The starting design is a nanobody of 126 residues that lies against the β-strands of a DUF3836 domain-containing protein from Bacteroides, touching it with all three CDR loops. All structures and binding outcomes here are computed predictions, not experimental measurements.

The target sequence is YKVKEGKYLERHLQYNYTHDEKGRVSAKEILKWNQDNSRFEKQYCLNFSYTDNEVNVEYLAWNSKAGDYTNVKAKAVYQMNENGMNYMAYNWNEKNNSWNLVAEHNATNWNNALLANR

The nanobody starts as QVQLQESGGGLVQAGGSLTLSCAVSGLTLDIDGMGWFRQAPGKEREFVAAIHLILGILYYTDSVKGRFTISRDNAKNTVFLQMNSLKPEDTAVYYCAADRAPPIDETKPLDGYDYWGQGTQVTVSS

Here is the predicted structure of the unmutated complex.
């Protein structure tokens, strides 16, 4: 058991995974234990979608008012080709209602095992 | 169980460079973030840099921005900290850490790192 204040806290987390018809991860949901309510409460979800040569990952925060994951916060796009992978990361700019590119690079094998890994 | 192994520490003169490596081994496959921390003698362990392994977002403490770069190699089980323009105040034991659910809304990846390495000494002489 970790002590609060001045030390790292152990997060009491629950991880829920959903898979598509091909057995690939399509969602990873994070819940955090709420001691006051004695239950796990939804925090965020990573949604994965797959096309022929792309993997798209969205980070969505739980919207307790709507009762759904409607607060899109960030996304990443992985474009796979014969020689490697292009990678772009974005965060959401609520003022401009648009995506800001915040990272971009070419990498090989960056996330192949992660996205296929179960 | 997950194990983290740092390497690349050593003695360097001010203005010099070092590259630290953190190798990840073990059975957990849902590590979504990794970071570097440091602890100088008589001080609390402090955050240096972190990377979100799925979203690719990079985080740096202000004192290292522009001098340190966190990255991941193509083999995906190793994370690096490139340290340039080193100063005597960068002297510390550097630790790598792994997080199964890193938050993204803030540059505060200090909540609940699940796994830690044993540390590697970096000493910067004037």
């Amino acid at each position: 058991y970790k002590v609060k204040e001045g030390k790292y806290l152990e997060r009491h987390l629950q991880y829920n995974y959903t898979h598509d018809e091909k057995g690939r991860v399509s969602a990873k949901e994070i819940l955090k234990w709420n001691q006051d309510n004695s239950r796990f409460e939804k925090q965020y979800c990573l949604n994965f979608s797959y096309t022929d040569n792309e993997v798209n990952v969205e980070y969505l925060a739980w919207n307790s008012k709507a009762g759904d994951y409607t607060n899109v916060k960030a996304k990443a796009v992985y474009q796979m080709n014969e020689n490697g992978m292009n990678y772009m990361a974005y965060n959401w700019n609520e003022k401009n209602n648009s995506w800001n590119l915040v990272a971009e690079h070419n990498a090989t094998n960056w996330n192949n095992a992660l996205l296929a890994n179960r | 169980q997950v194990q983290l192994q740092e390497s690349g520490g050593g003695l360097v003169q001010a203005g010099g460079s070092l590259t630290l490596s953190c190798a990840v081994s073990g059975l957990t496959l849902d590590i979504d973030g990794m970071g570097w921390f440091r602890q100088a003698p008589g001080k609390e362990r402090e955050f240096v840099a972190a990377i979100h392994l799925i979203l690719g977002i990079l985080y740096y403490t202000d004192s290292v921005k522009g001098r340190f770069t966190i990255s991941r190699d193509n083999a995906k089980n190793t994370v690096f900290l490139q340290m340039n323009s080193l100063k005597p105040e960068d002297t510390a034991v550097y630790y790598c850490a792994a997080d199964r659910a890193p938050p993204i809304d803030e540059t505060k990846p200090l909540d609940g790192y699940d796994y830690w390495g044993q540390g590697t000494q970096v000493t910067v002489s004037s």

Numbering runs sequentially along each chain, not by an antibody scheme. In CDR1, D32 forms a salt bridge with target K28. In CDR2, I54 and L55 lie against target V57, Y59 and K75. In CDR3, D99 pairs with target R11, R100 and A101 cover target Y15, L13 and I30, and I104 rests on target Y59 and K73.

Each round is compared with the reference, the best design up to that point.

The first round is R100→D, replacing a CDR3 arginine that lies against target Y15. The variant scores below the starting design and is dropped. It has no reliable modelled pose, so we can only infer that a short acid substitutes poorly for a long cation beside an aromatic ring.

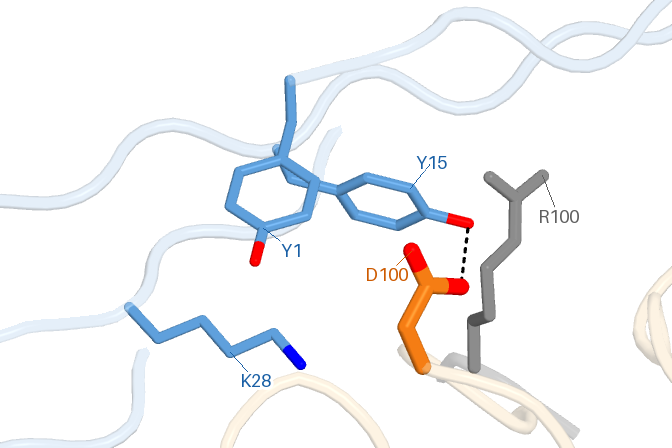
R100→D near target Y1, Y15 and K28, with the old side chain gray, the new one orange and the target's residues blue. Only one of the repeated predictions is pictured each time, with dashes for its possible hydrogen bonds; the description keeps to bonds found in a majority of the models.

Next comes P103→H, at a CDR3 proline that only grazes target Y59. Predicted binding is improved, and this becomes the reference. The histidine rests against target Q43 and Y44 and hydrogen-bonds to target Y59. Nearby, the backbone of P102 gains a hydrogen bond to target Y44, and I104 reaches target A74. The benefit may come from the new side chain, or from the loop settling differently without proline's constraint.

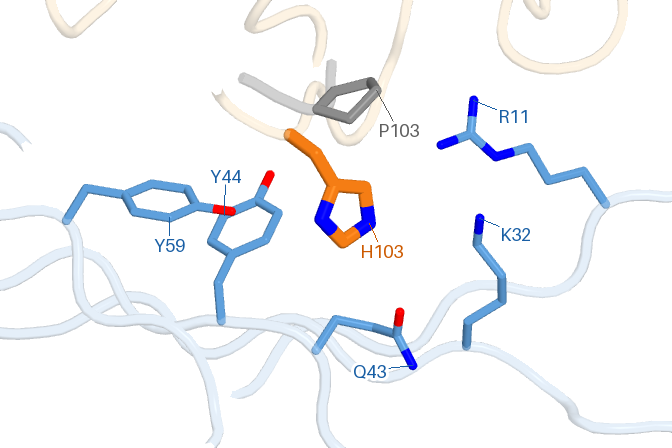
P103→H with target K32, Q43, Y44 and Y59.

Round three combines I57→L/H103→D. In CDR2, I57 brushes target A74, A89 and V102, while H103 holds the contacts just described. The pair scores above the reference, and both swaps are carried forward. L57 stays in light contact, adding target Y90, and L55 picks up target L46. D103 only skims target Y44 and Y59, so the histidine's contacts appear dispensable, though this round cannot divide the credit between the swaps.

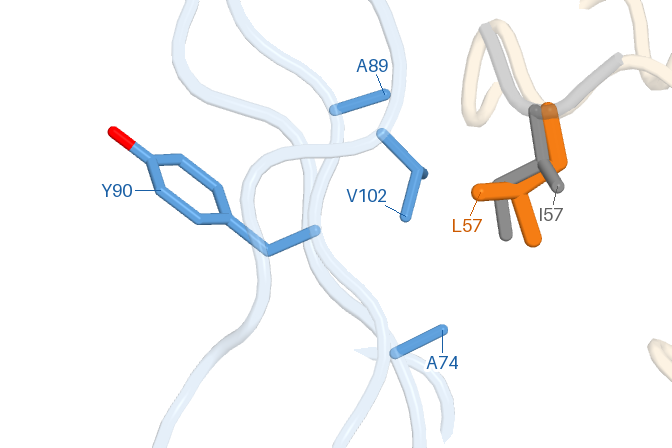
I57→L with target A74, A89, Y90 and V102.

Now consider R100→D/P102→L. In the current reference, R100 lies on target L13 and hydrogen-bonds to the backbone of target R11, with a further backbone hydrogen bond to target Y15. P102 has its backbone bond to target Y44. Predicted binding is greatly reduced, and no dependable pose emerges. Two attachment points of CDR3 change at once, so either swap could be responsible.

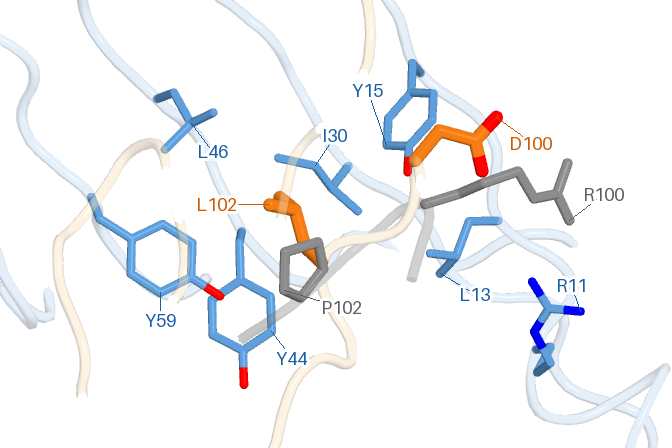
R100→D/P102→L among target R11, L13, Y15, Y44 and Y59.

Round five takes P102→L alone, changing the residue whose backbone bonds to target Y44. It scores below the reference. The leucine makes only glancing contact with that tyrosine, and the hydrogen bond is gone. R100 also trades its interactions with target R11, L13 and Y15 for packing on target Y15 and a backbone bond to target K28. The proline probably shapes the loop in a way that positions its neighbours.

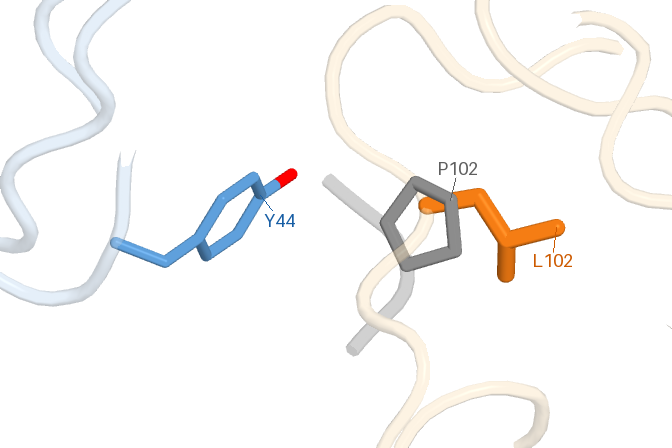
P102→L beside target Y44.

The other half of the pair, R100→D, removes the arginine that engages target R11, L13 and Y15. On its own it scores far below the reference. The aspartate hardly reaches target L13 and Y15, and P102 loses its bond to target Y44. Arginine offers a long stem for packing and a tip that donates hydrogen bonds, and aspartate's lack of both likely explains the loss.

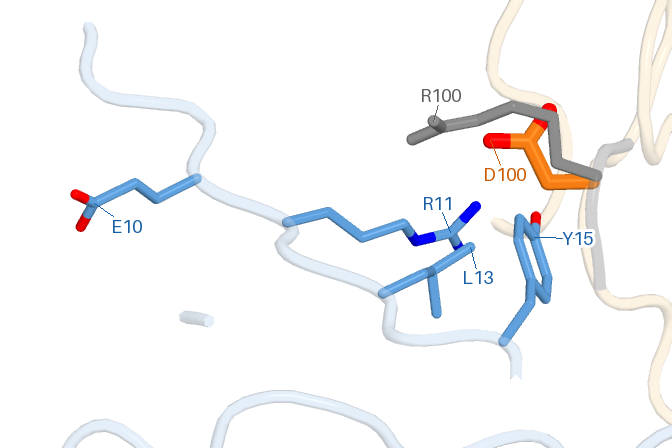
R100→D with target E10, R11, L13 and Y15.

Round seven makes P109→T, at a CDR3 position with no lasting target contact. The variant scores above the reference and replaces it. Threonine makes no lasting contact either, and the changes appear in CDR2. There I54 gains target V57, the backbone of G56 hydrogen-bonds to target H105, and L58 settles on target A103, while L55 leaves target L46. An indirect effect on how the nanobody sits is plausible, but the contacts do not reveal a mechanism.

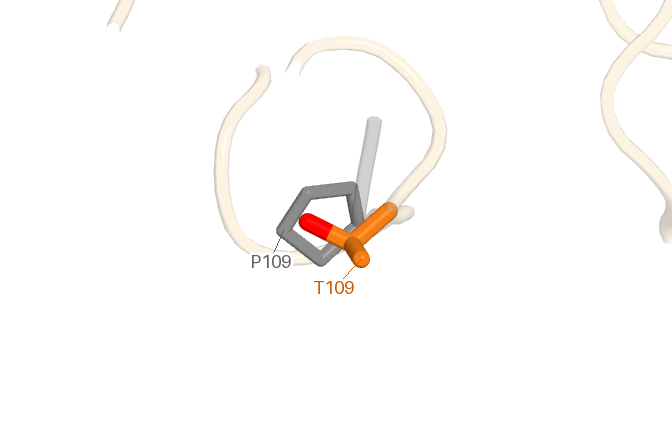
P109→T, with no target residue near enough to be drawn.

L57→I restores the original residue where leucine lightly touches target A74, A89, Y90, N91 and V102. Predicted binding is sharply reduced, so leucine stays. Isoleucine sits against target V102, but the three CDR2 contacts gained in the previous round all disappear. The two residues are isomers, which points to shape: isoleucine branches next to the backbone and may keep the loop from lying as closely.

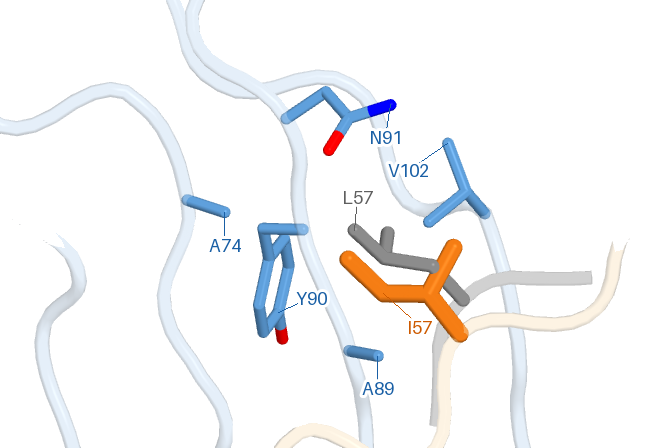
L57→I with target A74, A89, Y90, N91 and V102.

In round nine, D32→E lengthens the CDR1 acid that pairs with target K28. Predicted binding is essentially unchanged, and the reference keeps D32. Glutamate preserves the salt bridge and adds a hydrogen bond to target Y44, while A101 loses touch with target I30. Lysine's flexibility presumably lets it meet an acid of either length.

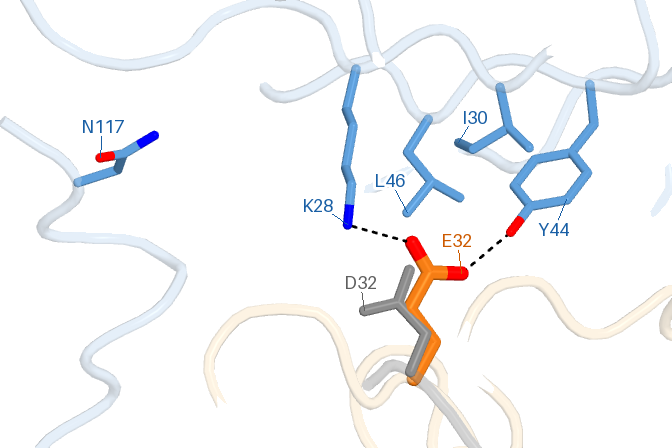
D32→E with target K28, I30 and Y44.

L55→G removes the CDR2 side chain that lies across target V57, Y59 and K75. The result scores far below the reference, without a trustworthy pose. Leucine can cover a valine, an aromatic ring and the nonpolar stem of a lysine together. Glycine covers none of them and loosens the backbone, and either effect could contribute.

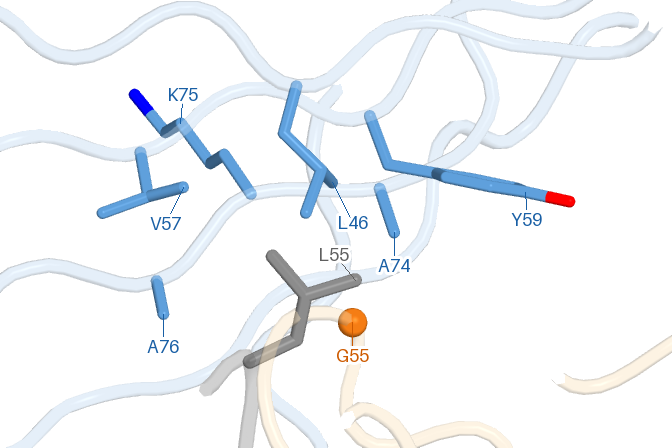
L55→G with target V57, Y59 and K75.

One position earlier, I54→Q changes a residue that nestles against target F48, V57 and N117, with a backbone hydrogen bond to target Y78. Here predicted binding is reduced. Glutamine keeps the backbone bond but packs against target L46 instead, and both G56 and L58 lose target H105. A polar amide seems a poor match for this largely hydrophobic site.

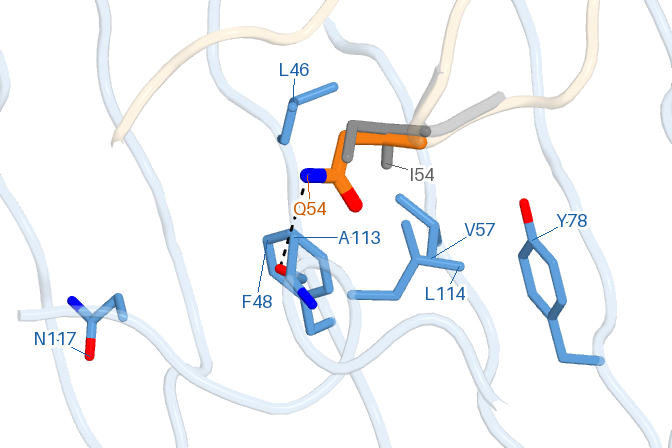
I54→Q among target L46, F48, V57, Y78 and N117.

Round twelve is L55→R/G56→M, altering the leucine on target V57, Y59 and K75 and the glycine whose backbone bonds to target H105. The pair scores far below the reference and cannot be placed with confidence. Arginine would bring positive charge near target K73 and K75, and methionine would add bulk where the backbone approaches the target. Both are plausible costs, but they are not separated here.

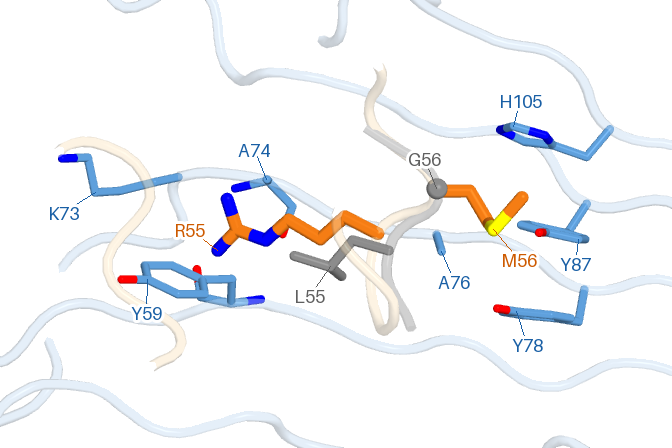
L55→R/G56→M laid onto the earlier design's pose, near target Y59, K73, Y87 and H105.

D114→R reverses the charge of a CDR3 residue that now forms a salt bridge with target R11. This variant scores below the reference. The arginine finds the backbone of target R11 and leans on target L13, and contacts appear elsewhere, including a salt bridge from D32 to target R118. However, G56 and L58 lose their hold on target H105 and A103. The new contacts apparently do not repay the lost charge pair and the disturbance to CDR2.

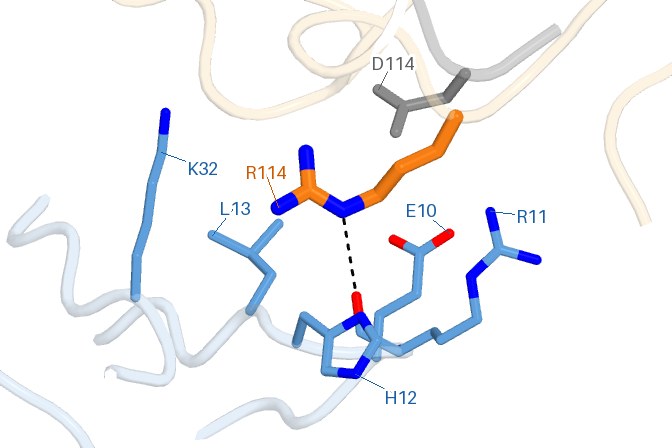
D114→R with target E10, R11 and L13.

With A101→V, a small CDR3 side chain resting on target L13 and I30 grows by two methyl groups. Predicted binding is reduced. Valine keeps both contacts, adds target Y15 and Y44, and forms a backbone hydrogen bond to the latter, but R100 loses its backbone bond to target Y15. The extra bulk may displace the neighbouring backbone, so touching more of the target need not mean fitting it better.

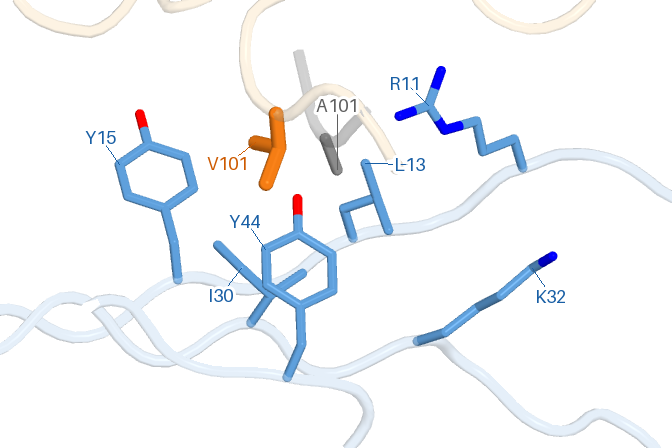
A101→V with target L13, Y15, I30 and Y44.

Round fifteen, I54→W, returns to the isoleucine that sits on target F48, V57 and N117. It scores far below the reference. Tryptophan keeps the backbone bond to target Y78 and contacts target L46, F48 and L114, while L55 gains target A74. Yet position 54 no longer packs on target V57 or N117, and G56 loses its bond to target H105. Taken with the glutamine result, this suggests that the site needs a compact shape as well as nonpolar character.

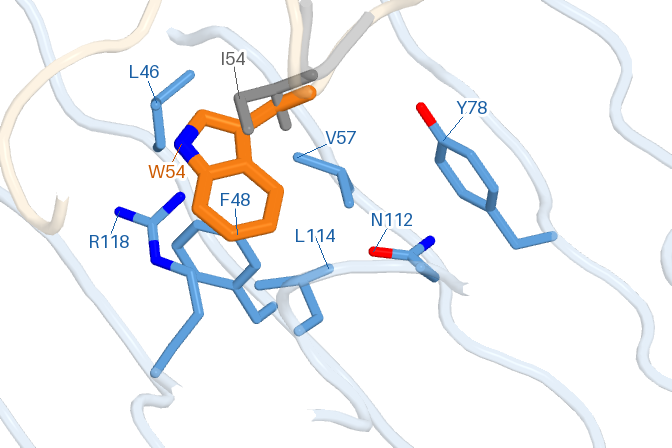
I54→W among target L46, F48, V57, Y78 and L114.

D32→Q/A101→P changes the acid paired with target K28 and the alanine on target L13 and I30. Predicted binding is heavily reduced, and the pose is too uncertain to read. Glutamine cannot form a salt bridge, while proline removes a backbone NH and constrains the loop beside R100. Either might account for the drop.

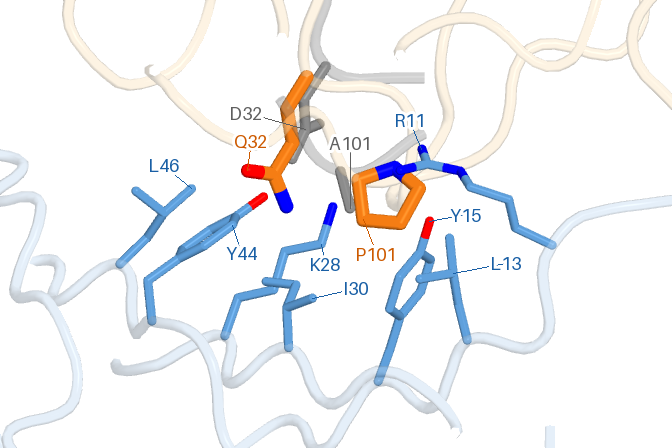
D32→Q/A101→P laid onto the earlier design's pose, with target L13, K28 and I30.

The best design overall is the reference from round seven, which differs from the start by I57→L/P103→D/P109→T. It scores far above the starting design, and its interface is modelled with confidence.

Its sequence is QVQLQESGGGLVQAGGSLTLSCAVSGLTLDIDGMGWFRQAPGKEREFVAAIHLILGLLYYTDSVKGRFTISRDNAKNTVFLQMNSLKPEDTAVYYCAADRAPDIDETKTLDGYDYWGQGTQVTVSS

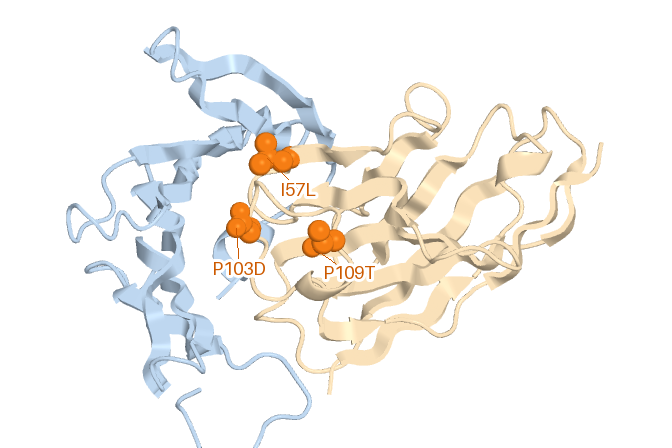
The final complex, with the target pale blue, the binder pale orange and the side chains that differ from the start as orange spheres.

What does this target want from a binder? In CDR2, the predictions favor medium-sized aliphatic side chains: I54 against target F48 and V57, L55 across target V57, Y59 and K75, and leucine rather than isoleucine at 57. The backbone bond from G56 to target H105 is worth preserving, since several lower-scoring variants lose it.

In CDR3, they favor arginine at 100, where the final model includes a salt bridge to target E10, followed by a small alanine over target L13 and I30 and a proline at 102. Designs without proline at 103 and 109 fare better, although the residues finally chosen there touch the target little or not at all.

The modelled interface also meets the target's positive charges with acids: D32 for target K28, where glutamate serves about equally well, D99 and D114 for target R11, and D105 for target K73. Of these, only positions 32 and 114 are tested by swaps. The predictions argue against reversing the charge at 100 or 114, stripping the side chain from 55, placing a polar or very large residue at 54, and enlarging 101.